A minibinder against an S1 motif protein

The binder covers a surface of loops and short helices on an S1 motif domain-containing protein from Streptomycetaceae. Aromatic rings lie exposed there among charged side chains.

Target sequence: MGGLPEHPELWAFLEALARGEALSGTVAAIERFGVFVALDHGPAHPLFPGVGFITYPELAWQRFVKASGVVQVGQRVTCEFLQFDTGNLEARLSLRAMQPDPFQEFADRAAVGRNCAAR

Starting binder, 88 residues: MLKLTLLKKDGDTYVFYVDKNGKEFYIRATAYVDEDEGGEYYYYRIRLYPADLEEDALNGENPDDSFEIDVYPEDLSDPVGYIRSLAQ

Here is the predicted structure of the unmutated complex.
């Protein structure tokens, strides 16, 4: 009995997800520790209002005081799948990853902007 | 392909050379702990420097063609690993 995972259908769904793939869903709840996302596909989570979970650092590049200023319950979101959190049976997601990457933007802009900087 | 090299560590400040898919730049990151109504939080104040401004990055200068951003990790336990993850 100890060799089989709890909720094998959810486990199989999460194992099949590829790191970096885009997943869409609806913000189901905003909590002090993060944001739950009800994914469009896959089984429901036995305990949480969504299989997807976004930690606050993964909501946006810019600092915010309240998550409700970044997303709202009922909002449609598309997030990048980061990893299967086997402890919580969750898809760890990033909304920040779907936003422009300031490191890449700098690298691209700096190459163009160097001609304008006199030093 | 990402190459990240730690060039300098001075207290809470880290300076890295980066080669991201042939694009070279420098990262100067300083770690901070601060507090708001939600409690204690952590961030790195990061300045990005073009490839020809290595000396400015090492010395902590703020030239016009550098760029500053704050990023908010869950903790400060692995500065190099966190910066590597951002640059990927």
């Amino acid at each position: 009995m100890g060799g089989l995972p709890e909720h094998p259908e959810l486990w199989a769904f999460l194992e099949a997800l590829a790191r970096g793939e885009a997943l869409s869903g609806t913000v189901a709840a905003i909590e002090r520790f993060g944001v739950f996302v009800a994914l469009d596909h896959g089984p429901a989570h036995p305990l949480f209002p969504g299989v997807g979970f976004i930690t606050y650092p993964e909501l946006a590049w810019q600092r915010f005081v309240k998550a409700s200023g970044v997303v709202q319950v009922g909002q449609r979101v598309t997030c990048e799948f980061l990893q299967f959190d086997t402890g919580n049976l969750e898809a760890r997601l990033s909304l920040r990853a779907m936003q422009p990457d300031p490191f890449q933007e700098f690298a691209d802009r700096a190459a163009v902007g160097r001609n304008c900087a006199a030093r | 392909m990402l190459k990240l090299t730690l060039l300098k560590k001075d207290g809470d400040t880290y300076v890295f050379y980066v080669d991201k898919n042939g694009k070279e730049f420098y990262i100067r990151a300083t770690a901070y702990v601060d507090e708001d109504e939600g409690g204690e939080y952590y961030y790195y104040r990061i300045r990005l420097y073009p490839a020809d401004l290595e000396e400015d990055a090492l010395n902590g200068e703020n030239p016009d063609d550098s760029f500053e951003i704050d990023v908010y990790p869950e903790d400060l336990s692995d500065p190099v690993g966190y910066i590597r993850s951002l640059a990927q």

All structures and effects on binding described here are computed, and however plausible, none has been measured. Each variant is built on the best design so far, initially the starting binder, and compared with it. Only changes from variants predicted to be advantageous carry forward.

The first variant combines F25->L and Y49->R. The F25 ring, on binder strand 3, rests against target F106 and A107, while Y49 on strand 4 only grazes F106. The pair is predicted to be severely damaging, and no reliable binding pose emerges. Loss of the ring at 25 is a plausible cause, though the arginine may contribute.

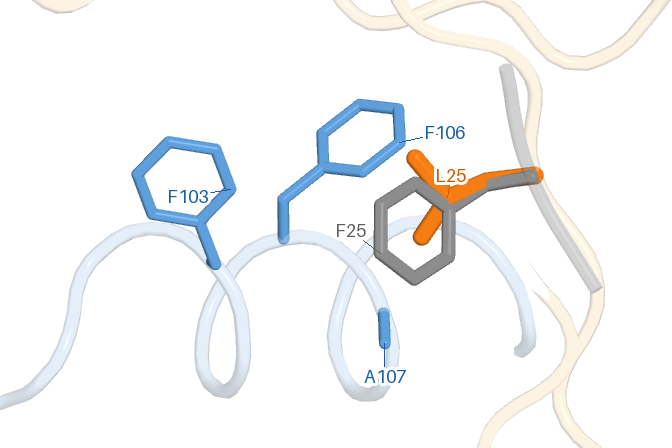
F25->L beside target F103, F106 and A107, with the old side chain gray, the new one orange and target residues blue. The close-ups each come from a single predicted structure, whose polar contacts are dashed; the text counts only contacts that most of the models share.

D36->K and D52->E alter two binder loops. D36 forms a salt bridge with target R63, and D52 has no steady partner. These changes are predicted to be tolerated, with little net effect. The bridge disappears and the binder shifts, gaining hydrogen bonds to the target backbone at D108 and G113 that may compensate.

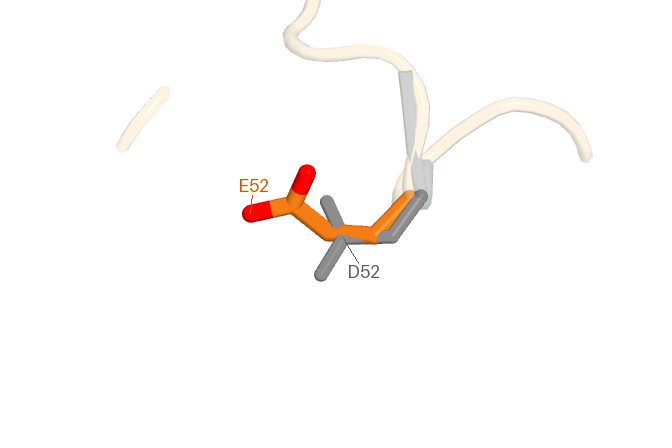
D52->E, with no target residue near enough to be drawn.

D56->L changes a helix 1 residue with no stable target contact, while L86->R replaces a helix 2 leucine lying against target W61 and F103. The predicted effect is damaging, and the binder cannot be placed with confidence. A charge probably fits poorly against these two rings.

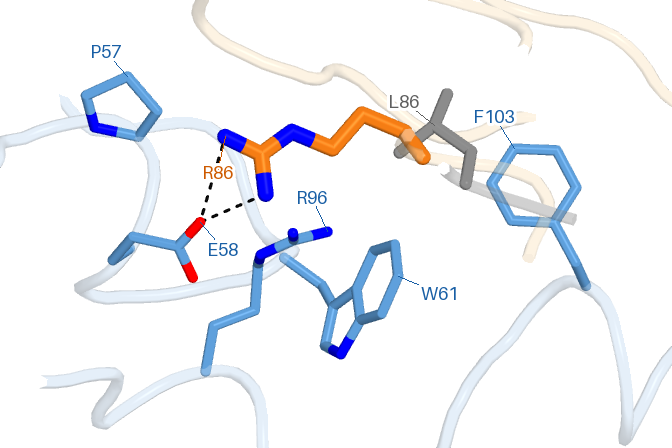
L86->R near target W61, R96 and F103.

The same leucine changes in L86->T, alongside S66->I at a loop position without a regular partner. This variant is predicted to be damaging, and its pose is uncertain. Threonine may be too short and polar to cover the target's rings.

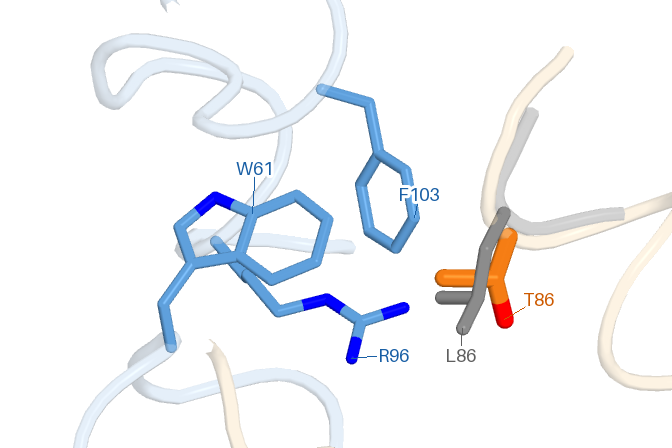
L86->T with target W61, R96 and F103.

K23->P replaces a lysine that touches target A107 and pairs with D108, and L48->R replaces a leucine contacting target F103 and F106. Together they are predicted to be highly damaging, leaving no dependable pose. Either could be responsible: proline disrupts strand hydrogen bonding, and arginine brings charge to a nonpolar patch.

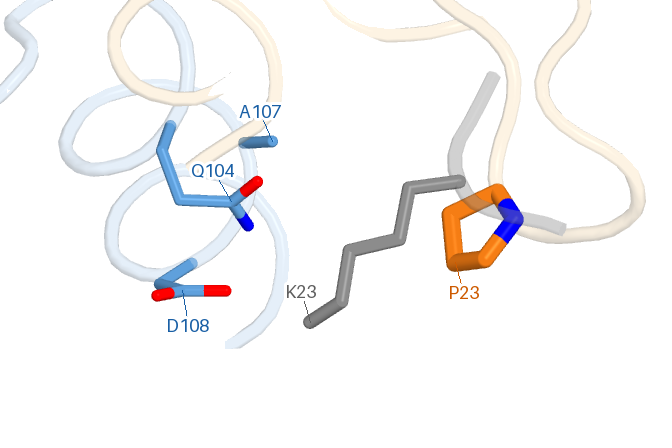
K23->P beside target Q104, A107 and D108.

Y41->E and Y72->D replace tyrosines on strands 4 and 5, both leaning on target R63. The variant is predicted to be advantageous and becomes the best design so far. Both acids form salt bridges with R63, and binder D70 gains a backbone hydrogen bond to it. Charge complementarity probably helps, though the share of each acid is unknown.

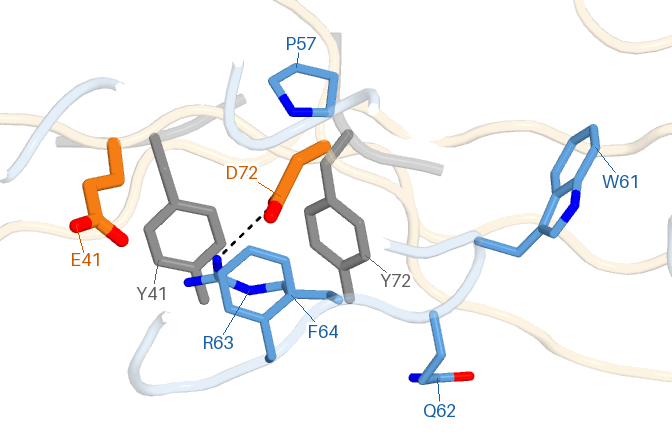
Y72->D and Y41->E around target Q62, R63 and F64.

Next come D34->Q and D70->G. D34 forms a salt bridge with target R63, while D70 lies against that arginine and bonds to its backbone. The combination is predicted to be advantageous, and both changes are kept. Q34 hydrogen bonds to R63, G70 makes only faint contact, and a shift in pose brings binder F25 onto target F103. Removing the side chain at 70 may let the sheet settle differently.

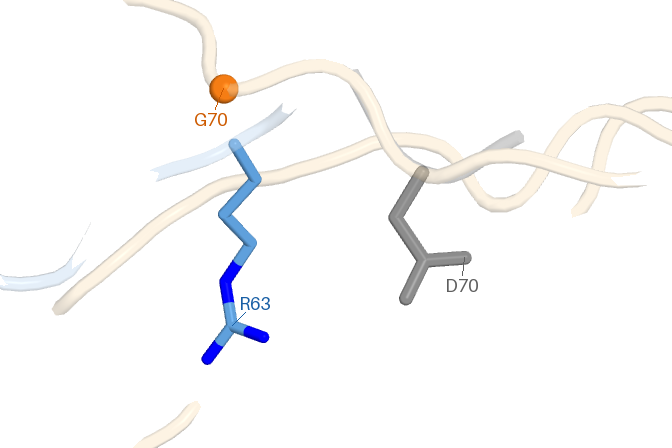
D70->G next to target R63.

D72->Y restores a tyrosine where the aspartate now touches target P57, and P73->A alters its loop neighbor, which has no lasting contact. Predicted to be advantageous, the pair carries forward. Y72 spreads over target Y56, P57, R63 and F64 and hydrogen bonds to the F64 backbone. The binder moves again, and its D52 pairs with target R114. With the aspartate no longer bridging to R63, broad packing at 72 seems the more useful interaction.

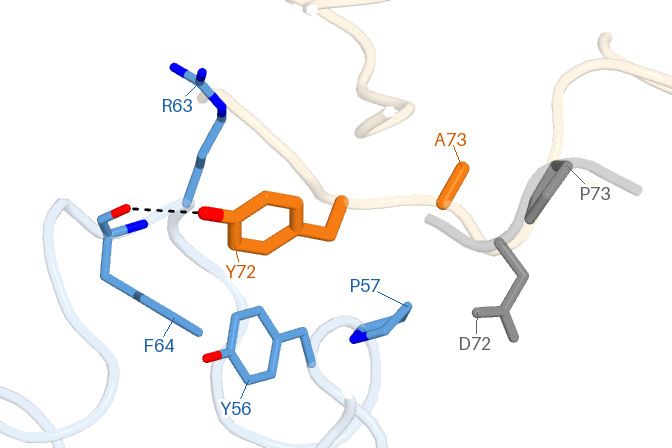
D72->Y and P73->A with target Y56, P57, R63 and F64.

Y49->V shrinks a residue that skims target F106, and L86->Y enlarges the leucine against target W61 and F103. The result is predicted to be severely damaging. Y86 nevertheless keeps both partners, reaches target R96 and bonds to the W61 backbone, while binder G70 loses a hydrogen bond to target Q62. The larger ring may strain the fit, but the contacts hardly explain so large a penalty.

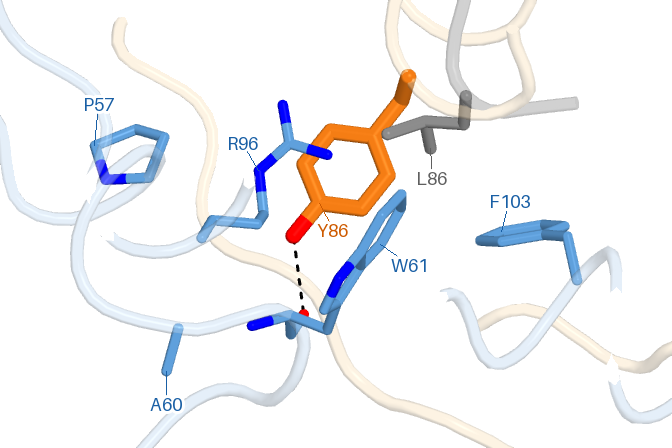
L86->Y among target W61, R96 and F103.

P50->D replaces a loop proline resting on target F106, A110 and R114, and A87->W replaces an alanine just reaching target F103. The variant is predicted to be damaging. W87 gains packing on target F103 and A107, but D50 scarcely meets F106, and binder K23 loses its salt bridge. These losses may outweigh the added ring.

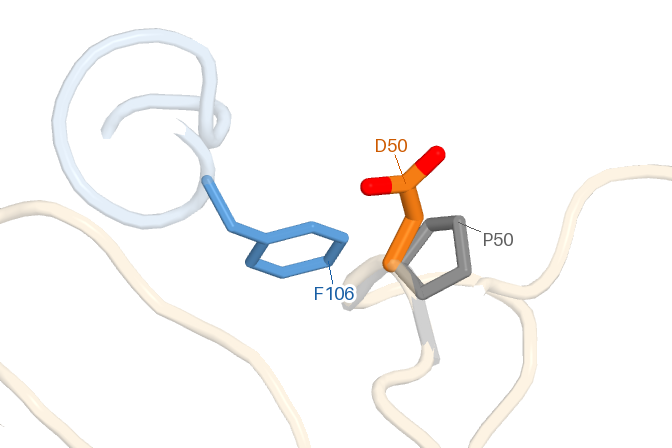
P50->D beside target F106.

D36->Q and A73->F change loop residues, the first now without a steady partner and the second brushing target P57. Their predicted effect is strongly damaging. Both new side chains make only glancing contacts, and binder I69 and L86 lose their packing on target W61. The harm may therefore be indirect, through poorer coverage of that tryptophan.

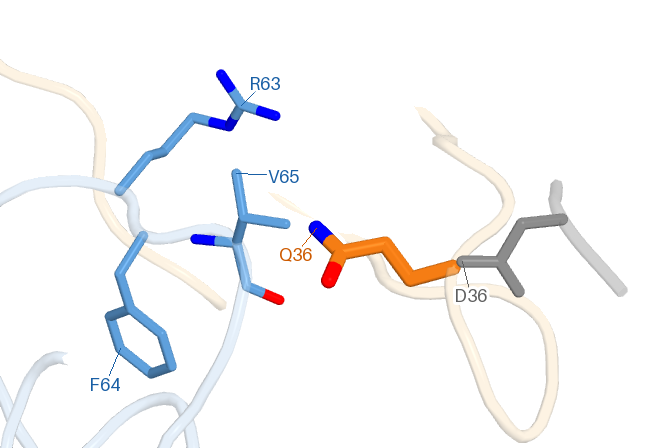
D36->Q near target R63, F64 and V65.

K20->Y replaces a strand 2 lysine lying along target Q104, and F25->W enlarges the ring on target F106 and A107. This pairing is predicted to be damaging. W25 retains its partners, but Y20 barely reaches Q104 and binder I27 parts from target F103. The bulkier ring may hold its strand neighbor away.

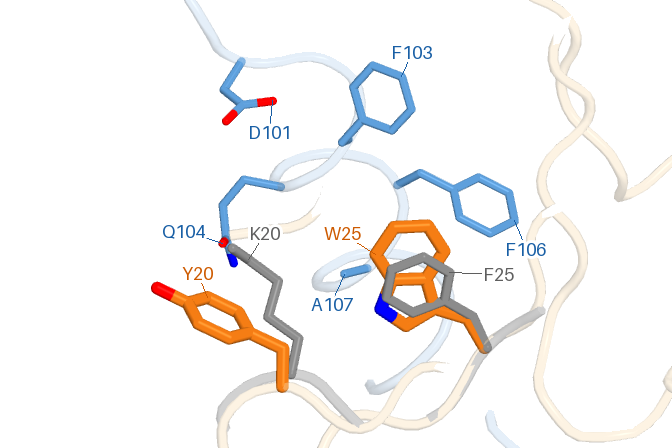
F25->W and K20->Y with target F103, Q104, F106 and A107.

In E37->Y and A73->T, the old loop residues lightly touch target R32 and P57, respectively. The changes are predicted to be damaging. Y37 settles against R32, but target R114 gives up binder P50, D52 and D65 for a salt bridge with binder E24. That distant exchange may be the cost, though its link to either change is unclear.

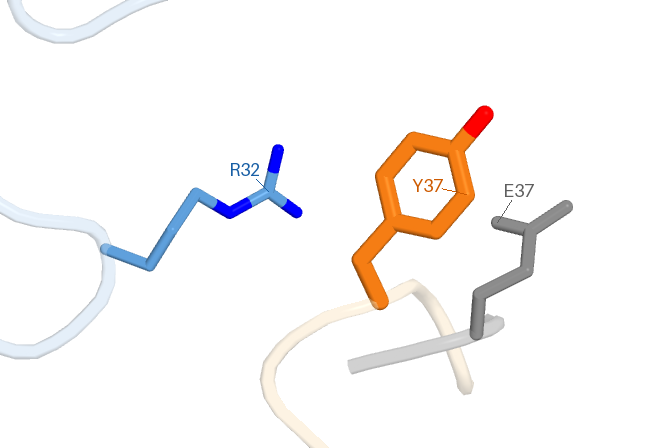
E37->Y beside target R32.

G38->Q adds a side chain where the binder loop grazes target R32, and Y49->M replaces the tyrosine at the edge of target F106. The pair is predicted to be tolerated, leaving the best design so far unchanged. Q38 packs against R32, perhaps offsetting lost salt bridges to target R114. M49 remains peripheral, which suggests that position 49 does not need a ring.

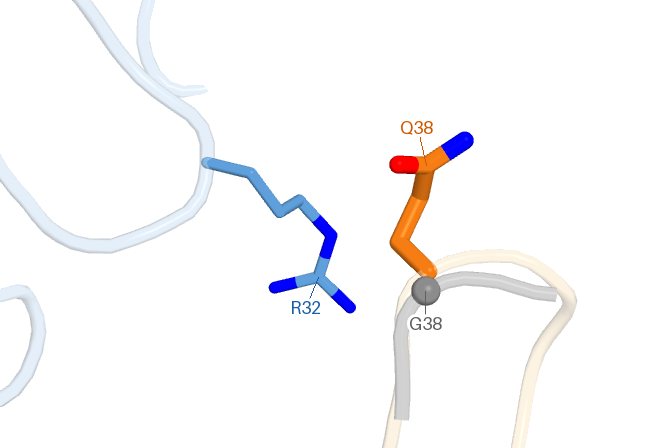
G38->Q beside target R32.

Q34->D returns an acid to a position hydrogen bonded to target R63, and Y72->M replaces the ring covering target Y56, P57, R63 and F64. This variant is predicted to be advantageous and is adopted. D34 regains its salt bridge, and M72 keeps the tyrosine's packing partners without its hydrogen bond. The restored charge, the flexible methionine or both may account for the gain.

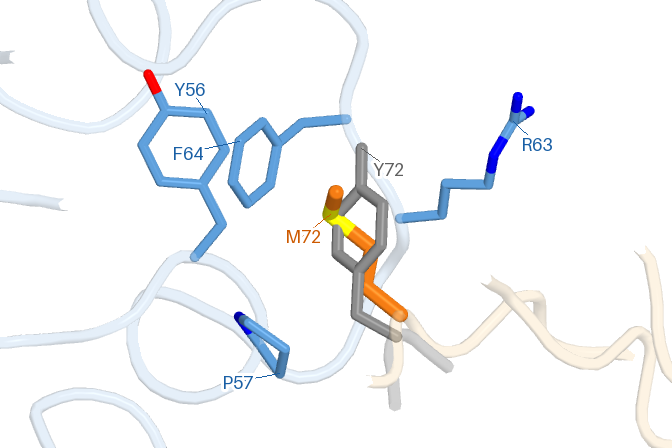
Y72->M against target Y56, P57, R63 and F64.

P50->F replaces the proline on target F106 and R114, while V71->T alters a strand 5 valine in slight contact with target W61, R63 and R96. The outcome is predicted to be damaging. F50 additionally reaches target R109 and A110, but T71 has no stable contact and binder Y82 loses its hydrogen bond to R96. The loop may need proline's rigidity, or position 71 may prefer a nonpolar residue.

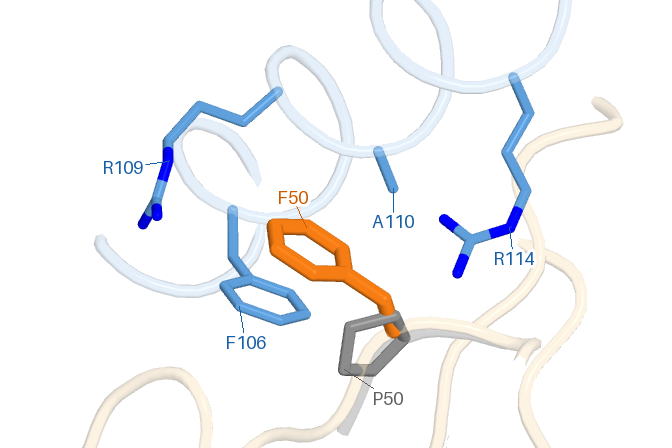
P50->F with target F106, R109, A110 and R114.

F25->Y adds a hydroxyl to the ring on target F106 and A107, and M72->E replaces the methionine spanning target Y56, P57, R63 and F64. The two are predicted to be damaging together. Y25 keeps its partners, while E72 gains a salt bridge to R63 but leaves Y56. With binder D34 and E41 already pairing with R63, another acid may not repay the lost packing, although the hydroxyl could also be costly.

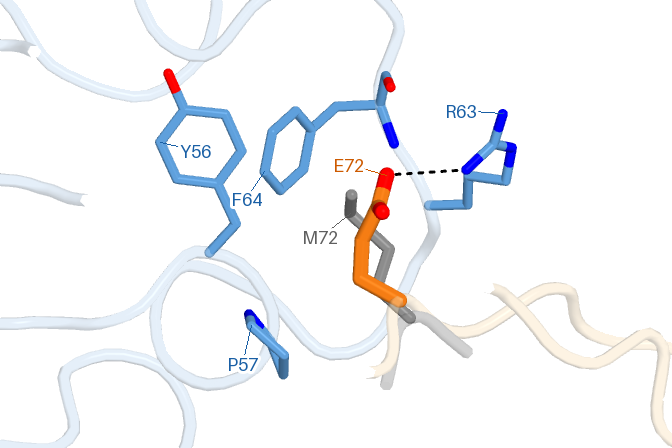
M72->E near target Y56, P57, R63 and F64.

The best design overall carries Y41->E, D70->G, Y72->M and P73->A, with position 34 back at aspartate. Relative to the starting binder, this set is predicted to be strongly advantageous, and the interface is modelled with confidence.

Final binder: MLKLTLLKKDGDTYVFYVDKNGKEFYIRATAYVDEDEGGEEYYYRIRLYPADLEEDALNGENPDDSFEIGVMAEDLSDPVGYIRSLAQ

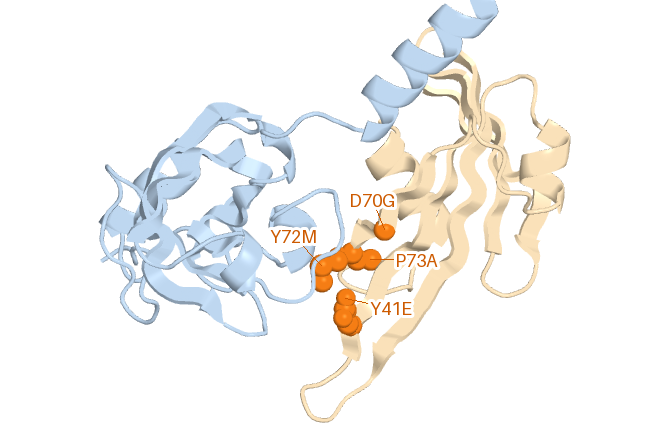
The whole final complex, with the target pale blue, the binder pale orange and side chains that differ from the start as orange spheres.

The predictions favor a binder that covers target W61, P102, F103 and F106 with closely fitted nonpolar side chains, here F25, I27, I46, L48, P50, F67, I69 and L86. Around target R63 they favor acids at binder positions 34 and 41, a glycine at 70 making a backbone hydrogen bond, and a sizeable uncharged residue such as methionine at 72, followed by a small alanine. At the rim, binder K23 pairs with target D108, binder D52 and D65 with target R114, and binder E74 with target R92.

Because the changes come in pairs, individual preferences remain inferences. With that limit, the predictions disfavor charge at binder positions 48, 50 and 86, proline at strand position 23, larger residues at 73, and changes to the size or polarity of F25 and L86. They favor preserving the fit on the target's aromatic rings over adding bulk to reach more of its surface.